Scientist: This site on Arabidopsis thaliana NADPH-dependent diflavin oxidoreductase 1 (ATR3) mixes arginines and lysines with aspartates and aromatic rings. How does a nanobody satisfy both kinds of charge while packing against the rings?

The target is: KPDCFLKMTRNEVLTKAESTKDVRHFEFQFVSSTIEYEVGDVVELLPSQNSSVVDAFIERCGLDPESFITVGPRETENSSFSEEMITQIPIKLKTFVELTMDVTSASPRRYFFEIMSFYATAEHEKERLQYFASPEGRDDLYNYNQKERRSILEVLEDFPSVQIPFDWLVQLVPPLKPRAFSISSSPLAHPAAVHLTVSIVSWITPYKRTRKGLCSSWLASLAPEQEVNIPVWFHKGSLPAPSQSLP

The starting nanobody is: QVQLQESGGGLVQPGGSLRLSCAASGFTFEDYAMSWVRQAPGEGREWVSEISYSGGSTYYADSVKGRFTIARDNVKNTLYLLMDSLKSDDTAVYYCAKEGDYWDESSGFDYWGQGTQVTVSS

The two are predicted to dock like this:
């Protein structure tokens, strides 16, 4: 349920080619409806995950991307009145994964490894997963998973005998979250636009794997002519002190 | 519900020592890596140190290596930073930070404490 959609109208590199940093100026226009914002507000953008990574996750889990699934409310979410008005509208499995499950930029927690151990059919995989879930393996889990910033897909690929039911995956895979950015435009100067200044996040792990920020690198890959509609949410930010004084 | 509360800051002379503490609640402390991050006046936040889930691995920024020691007590749900040989450049607000589940551009930490001031001056 986004507040509205934005469409990118400009993608400009601000840093020189010899710089080790990549900073971009992005401009967006509202697609169909305008949201009023103030100086200092924040916009959250829902990033698009790489389609080939999503496809690889679905294939690795033995799922049919074109099947339809019905999403219901979680059992303990709210029992005070019927939120069953939440329609059981069928959605393609691939669309559900793309929009709701972070298979690219979130690392699983210890409980995920414990559940994987119950669904591993190779004994050495089961033993390693049990070790990672145990107190004795906890620092080795940290080095394997957190320090290397492994994604859910990367972990599943390291343990190929594991086949987790989709219901468990929905519960255990972290949700895909919008990312927040400070708006760099003034609505007085640019009433129908949103401008962002974004550093493209990149780093190298201890085992020399290159990791990139999901949202920043996705934005950097967009071109204005591609007509991508980006779901966004606006949030009130803390306004800076008024700049009326000149000391 | 997650709460992180730093303490132990204060005024100290160059060459002196301080011990910072961070009391944690509202989450399973031993399942998360913890970090100290500092912010000097007018500057951005600077990562200082990180400690693994059980404390078997520790990491330090070059600026503090050999002088600072990070430690944790998983029974008391407390993170520590022992600071020795303090320099005027160490003056900052020190924050306790809990690792998050997402390692993208926003920070890698999902919760922060209010900070404790360390001032090193003669």
């Amino acid at each position: 349920k986004p507040d509205c959609f934005l469409k990118m109208t400009r993608n400009e590199v601000l840093t020189k080619a010899e710089s080790t940093k990549d900073v971009r100026h992005f401009e967006f226009q509202f697609v169909s409806s305008t949201i009023e914002y103030e100086v200092g507000d924040v916009v959250e953008l829902l990033p698009s995950q790489n389609s080939s990574v999503v496809d690889a996750f679905i294939e690795r889990c033995g799922l049919d991307p074109e099947s339809f699934i019905t999403v219901g409310p979680r059992e303990t979410e709210n029992s005070s009145f019927s939120e069953e008005m939440i329609t059981q509208i069928p959605i393609k499995l691939k669309t559900f994964v793309e929009l709701t499950m972070d298979v690219t930029s979130a690392s699983p927690r210890r409980y995920f490894f414990e559940i994987m151990s119950f669904y591993a059919t190779a004994e050495h995989e089961k033993e390693r997963l049990q070790y990672f879930a145990s107190p004795e393996g906890r620092d080795d889990l940290y080095n394997y998973n957190q320090k290397e910033r492994r994604s859910i897909l990367e972990v599943l690929e390291d343990f190929p005998s594991v086949q987790i039911p989709f219901d468990w995956l929905v519960q255990l895979v972290p949700p895909l979250k919008p990312r927040a950015f400070s708006i760099s435009s003034s609505p007085l100067a640019h009433p129908a636009a949103v401008h962002l200044t974004v550093s493209i996040v990149s780093w190298i792990t201890p085992y020399k794997r290159t990791r990139k920020g999901l949202c920043s690198s996705w934005l950097a890959s967009l071109a204005p002519e591609q007509e991508v509609n980006i779901p966004v949410w606006f949030h009130k930010g803390s306004l800076p002190a008024p700049s009326q004084s000149l000391p | 519900q997650v709460q992180l509360q730093e303490s132990g800051g204060g005024l100290v002379q160059p060459g002196g020592s301080l011990r910072l503490s961070c009391a944690a609640s509202g989450f399973t402390f031993e399942d998360y890596a913890m970090s100290w991050v500092r912010q000097a006046p007018g500057e951005g936040r600077e990562w200082v140190s990180e400690i693994s889930y059980s404390g078997g691995s520790t990491y330090y920024a070059d600026s503090v290596k050999g002088r600072f020691t990070i430690a944790r007590d998983n029974v008391k749900n407390t993170l520590y930073l022992l600071m020795d040989s303090l320099k005027s450049d160490d003056t900052a607000v020190y924050y306790c930070a809990k690792e998050g589940d997402y390692w993208d551009e926003s920070s890698g930490f999902d919760y922060w404490g209010q900070g404790t001031q360390v001032t090193v001056s003669s």

Colleague: All structures and binding changes here come from computation, not measurement. Numbering is sequential along each chain, without an antibody scheme. Initially, the binder's CDR2 sits against the target helix carrying Asp139 and Tyr142, while CDR3 reaches toward target Pro175, Arg179 and Trp203.

Scientist: What does S35H+E50D+S57R do?

Colleague: Binder Ser35 has no stable partner, Glu50 bonds to target Tyr142 and Lys147, and binder Ser57 grazes that helix. The mutant ranks slightly lower and is set aside. Asp50 keeps both bonds and Arg57 pairs with target Asp140, but binder Glu99 loses its bonds to target Arg109 and Gln146, which may outweigh the gain.

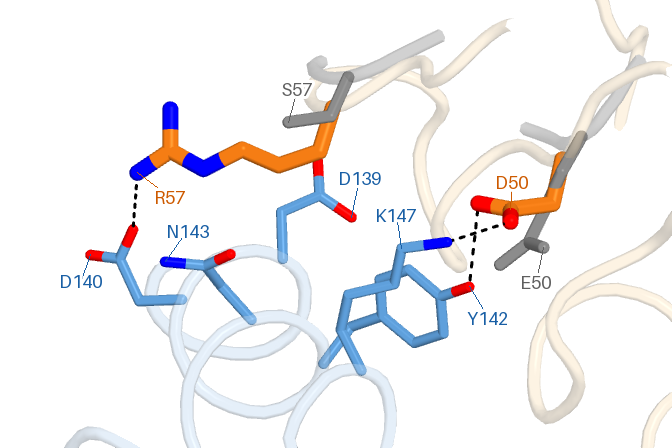
E50D and S57R (old side chains gray, new orange) are shown with target Asp139, Asp140, Tyr142, Asn143 and Lys147 (blue). These views use one predicted model apiece and draw its polar contacts as dashes; the description keeps to bonds found in a majority of the models.

Scientist: And E50D+S107D?

Colleague: Binder Glu50 holds target Tyr142 and Lys147, while binder Ser107, in CDR3, is unengaged. Predicted binding is improved, making this the best design so far. The shorter Asp50 retains the hydrogen bond and salt bridge, and Asp107 brushes target Arg149 and Ser245. Extra negative charge near an arginine plausibly helps, though neither replacement is isolated.

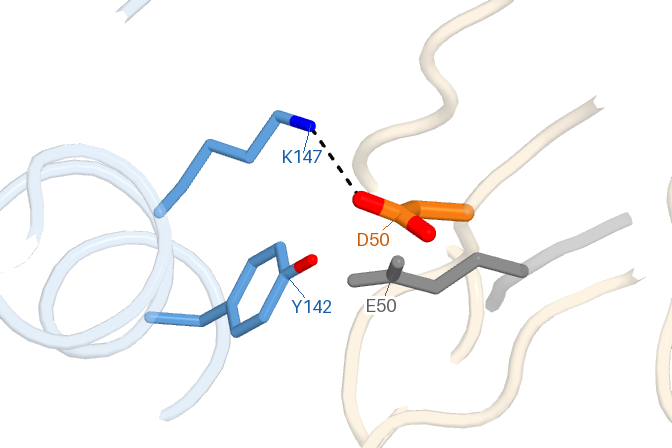
E50D is shown with target Tyr142 and Lys147.

Scientist: From there, what about D101N+D107Y?

Colleague: Both remove CDR3 acids: Asp101 pairs with target Arg109, and Asp107 lies near target Arg149. Predicted affinity is lower. The pose shifts, with Asn101 against target Arg149 and Tyr107 against target Ala106 and Ser107. Giving up both charges beside a basic surface may cost more than this packing returns.

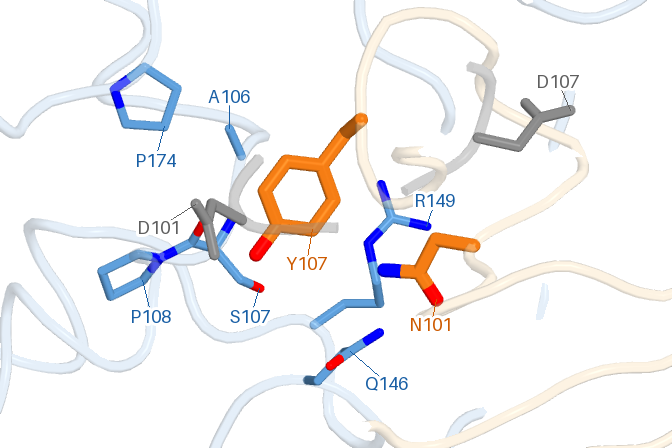
D101N and D107Y are shown with target residues including Ala106, Ser107 and Arg149, the old binder superimposed on the new pose.

Scientist: How does S35H+G108A+Y111I fare?

Colleague: None of the original residues steadily contacts the target. The combination is computed to be unfavorable. His35 grazes target Tyr142, Ala108 meets target Leu246, and Ile111 stays free. The cost may be indirect, since binder Tyr59 leaves target Tyr142 and binder Glu105 loses a salt bridge to target Lys177.

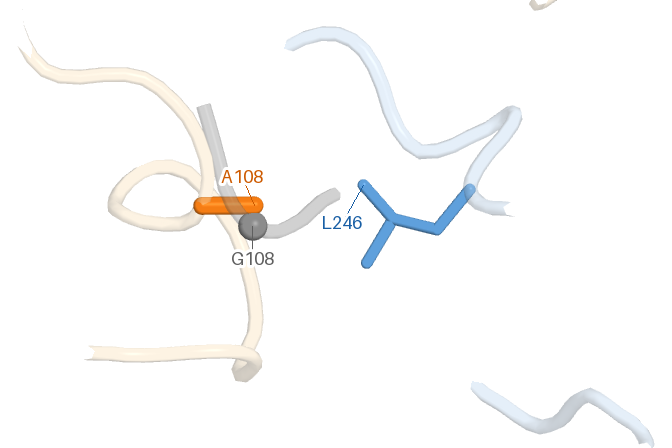
G108A is shown with target Leu246.

Scientist: What happens with S57R+D107Y+Y111S?

Colleague: Binder Ser57 now hydrogen-bonds to target Asn143, Asp107 skims target Arg149, and binder Tyr111 has no partner. Predicted binding is essentially unchanged, so nothing is kept. Arg57 bridges to target Asp140 and Tyr107 rests on target Val201. Losses elsewhere, including binder Asp104's bond to the target Leu214 backbone, may cancel these gains.

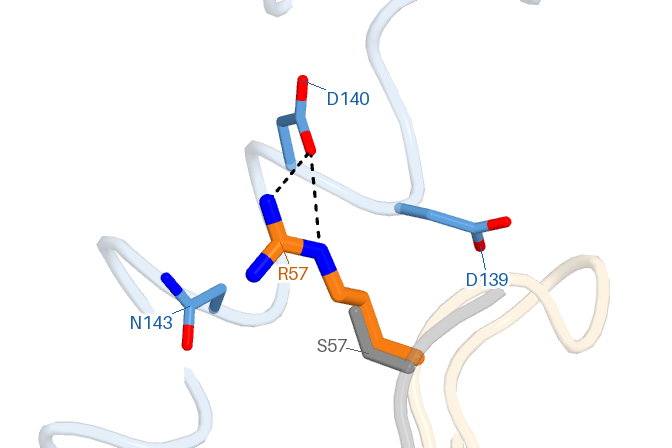
S57R is shown with target Asp139, Asp140 and Asn143.

Scientist: And S35H+D107Y?

Colleague: Binder Ser35, in CDR1, is free, and Asp107 lightly touches target Arg149 and Ser245. The modelled interface deteriorates. His35 makes only glancing contacts, and Tyr107 lies against target Gln244. Binder Trp103 loses its backbone hydrogen bond with target Ser105, suggesting a less well seated CDR3.

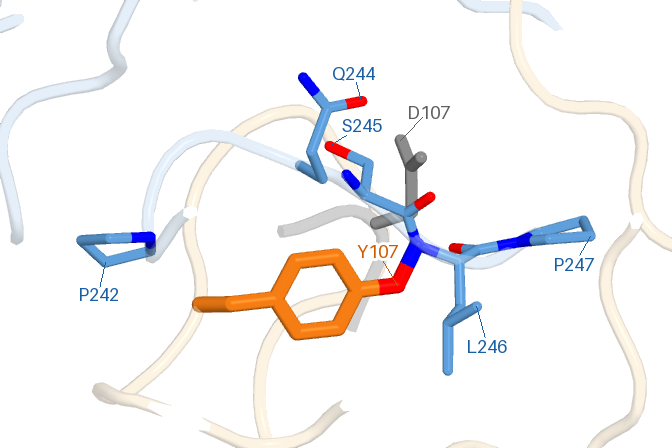
D107Y is shown with target Pro242, Gln244, Ser245, Leu246 and Pro247.

Scientist: What comes of S57R+K98R+D101N+Y111S?

Colleague: Binder Ser57 bonds to target Asn143 and Asp101 to target Arg109, while binder Lys98 and Tyr111 lack steady contacts. Predicted affinity is higher, and all four replacements carry forward. Arg57 pairs with target Asp140. Asn101 exchanges the salt bridge for hydrogen bonds to the target Ser107 backbone while still touching target Arg109. An amide can donate hydrogen bonds that a carboxylate cannot, which may suit this spot, but the credit belongs to the whole set.

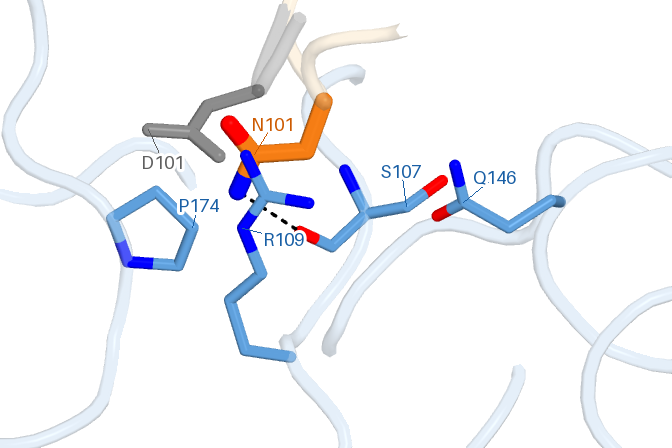
D101N is shown with target Ser107, Arg109, Gln146 and Pro174.

Scientist: What does S106P do alone on that design?

Colleague: Binder Ser106 has no lasting target contact. The mutant ranks lower. Pro106 finds no partner either, and binder Glu99 loses its hydrogen bond to target Gln146. Proline restricts the backbone and may reshape CDR3, but local contacts do not explain the result.

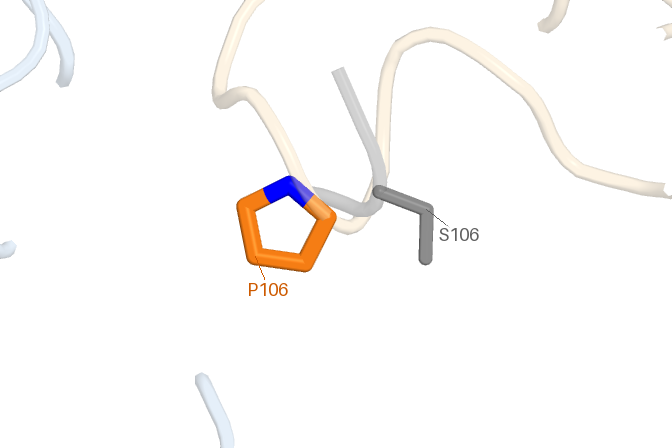
S106P is shown with no target residue near enough to draw.

Scientist: How about E105T+D107Y?

Colleague: Binder Glu105 grazes target Pro178 and Arg179, and binder Asp107 is now unengaged. Predicted binding is reduced. Thr105 makes only light contacts, although Tyr107 lies against target Trp203, Leu246 and Pro247. Removing two acids may weaken attraction to this basic region, and binder Asn101 also loses its packing with target Arg109.

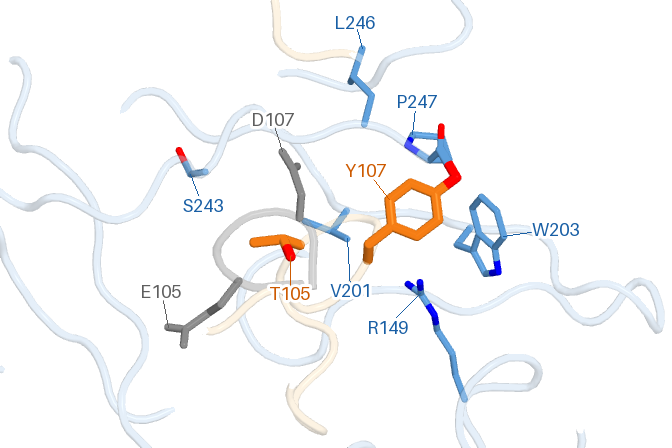
E105T and D107Y are shown with target residues including Arg149, Trp203, Leu246 and Pro247.

Scientist: And D50E+S106P+D107Y?

Colleague: Binder Asp50 retains only its salt bridge to target Lys147, and the other two have no steady partners. Predicted binding is about unchanged, so the best design so far stands. In a shifted pose, Glu50 also bonds to target Tyr142, Pro106 meets target Ser243, and Tyr107 covers target Val201 and Trp203. Lost CDR2 packing around target Asp139 may offset this.

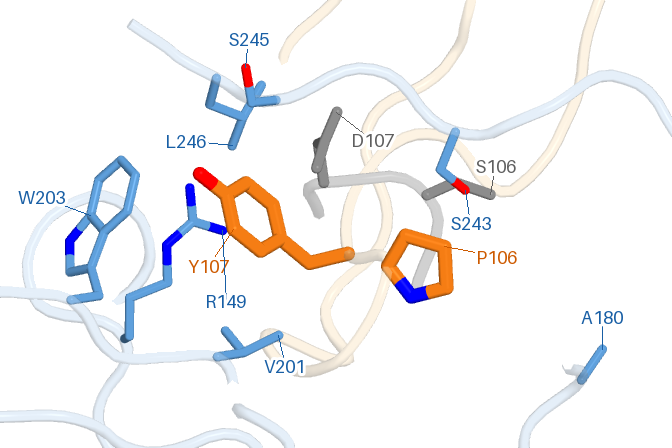
S106P and D107Y are shown with target residues including Val201, Trp203, Ser243 and Leu246.

Scientist: What about E105T+S106P+D107Y?

Colleague: Of these binder residues, only Glu105 touches the target, faintly, at Pro178 and Arg179. This set is computed to be unfavorable. Pro106 settles against target Val201 and Trp203, but Thr105 and Tyr107 hardly engage. Binder Arg98 also comes near target Arg109, so repulsion in a loop stripped of two acids may contribute.

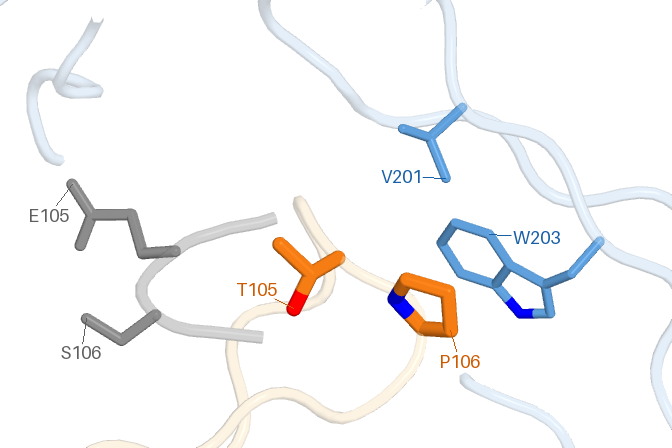
E105T and S106P are shown with target Val201 and Trp203.

Scientist: How does D50E+E105T+S106P+G108D fare?

Colleague: Binder Asp50 pairs with target Lys147, Glu105 skims target Pro178 and Arg179, and binder Ser106 and Gly108 are free. The mutant ranks slightly higher and becomes the best design so far. The pose shifts, and Glu50 adds a hydrogen bond to target Tyr142. Pro106 rests on target Trp203, its backbone bonding to target Arg149. Asp108 has no steady contact but may make up the charge lost with Glu105. The individual contributions cannot be separated.

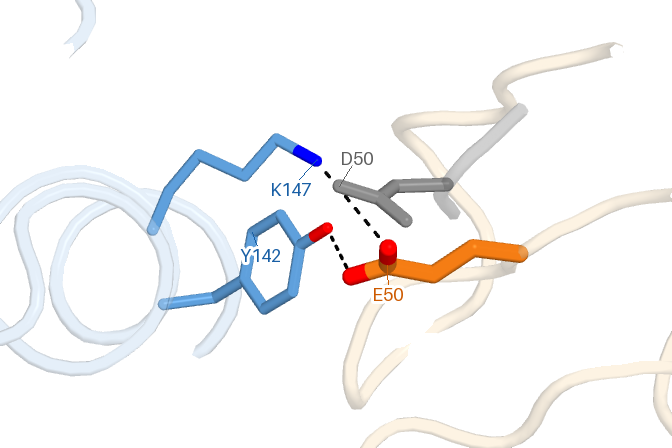
D50E is shown with target Tyr142 and Lys147.

Scientist: What does N101T do?

Colleague: Binder Asn101 touches target Arg109 and holds the target Ser107 backbone through both its side chain and main chain. Predicted affinity is lower with threonine. Thr101 keeps the main-chain bond and contacts target Arg109 and Pro174, but the side-chain bond disappears. The shorter, branched residue probably cannot reach as the amide does.

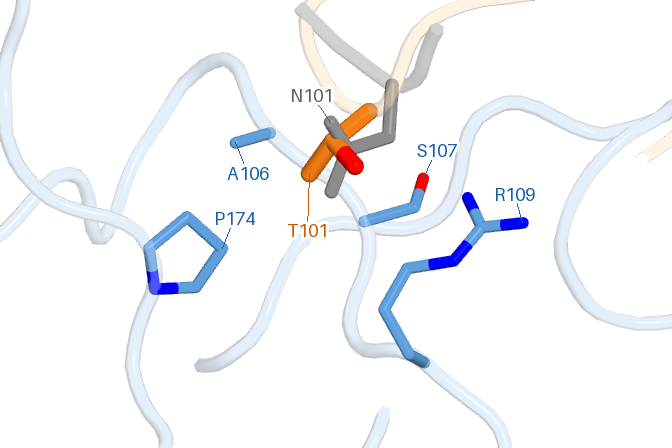
N101T is shown with target Ala106, Ser107, Arg109 and Pro174.

Scientist: And S35H+D107Y on this background?

Colleague: Binder Ser35 remains free, while Asp107 now forms a salt bridge with target Arg149. Predicted binding is roughly unchanged, and the pair is not kept. His35 has no partner and Tyr107 merely brushes that arginine. The bridge therefore seems dispensable here, though the contacts do not show why.

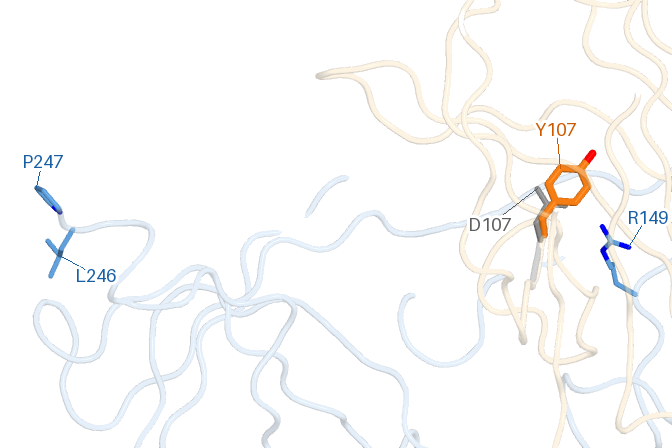
D107Y is shown with target Arg149, Leu246 and Pro247.

Scientist: Which design is best overall?

Colleague: It carries S57R+K98R+D101N+E105T+S106P+S107D+G108D+Y111S, with position 50 back to glutamate. It ranks far higher than the start, and its interface is confidently predicted.

Its sequence is: QVQLQESGGGLVQPGGSLRLSCAASGFTFEDYAMSWVRQAPGEGREWVSEISYSGGRTYYADSVKGRFTIARDNVKNTLYLLMDSLKSDDTAVYYCAREGNYWDTPDDFDSWGQGTQVTVSS

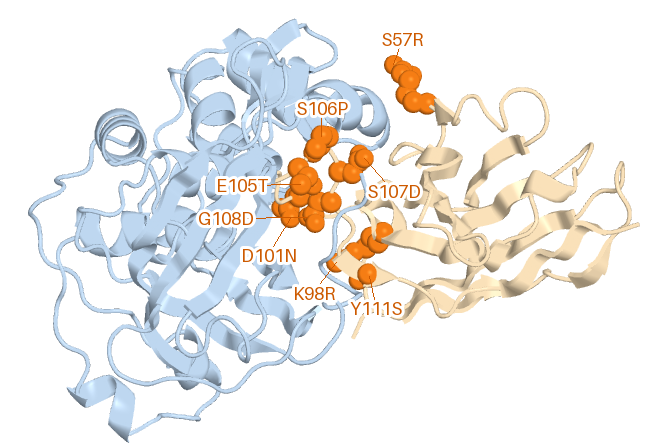
The final complex shows the target in pale blue and the binder in pale orange, with side chains differing from the start as orange spheres.

Scientist: So what does this target want from a binder?

Colleague: The predictions favor aromatic packing surrounded by matched charges. Binder Tyr53 and Tyr59 lie against target Tyr142, binder Tyr102 against target Pro174 and Pro175, and binder Trp103 against target Arg149 and Trp203. Binder Asp31 pairs with target Arg110 and Arg138, and binder Asp104 with target Arg179. None of these is tested by replacement.

Among the varied binder positions, the clearest preference is asparagine over threonine at 101, facing the target Ser107 backbone. Combinations support either acid at 50 for target Lys147, arginine at 57 for target Asp140, and retained negative charge across binder positions 105 to 108. Binder Pro106 depends on context: it ranks lower alone, yet fits against target Trp203 in the final design.

The predictions argue against stripping the acids from that loop, and no mutant with binder His35 or Tyr107 ranks higher, even when the tyrosine adds packing. A new contact has to be weighed against what the rest of the interface gives up.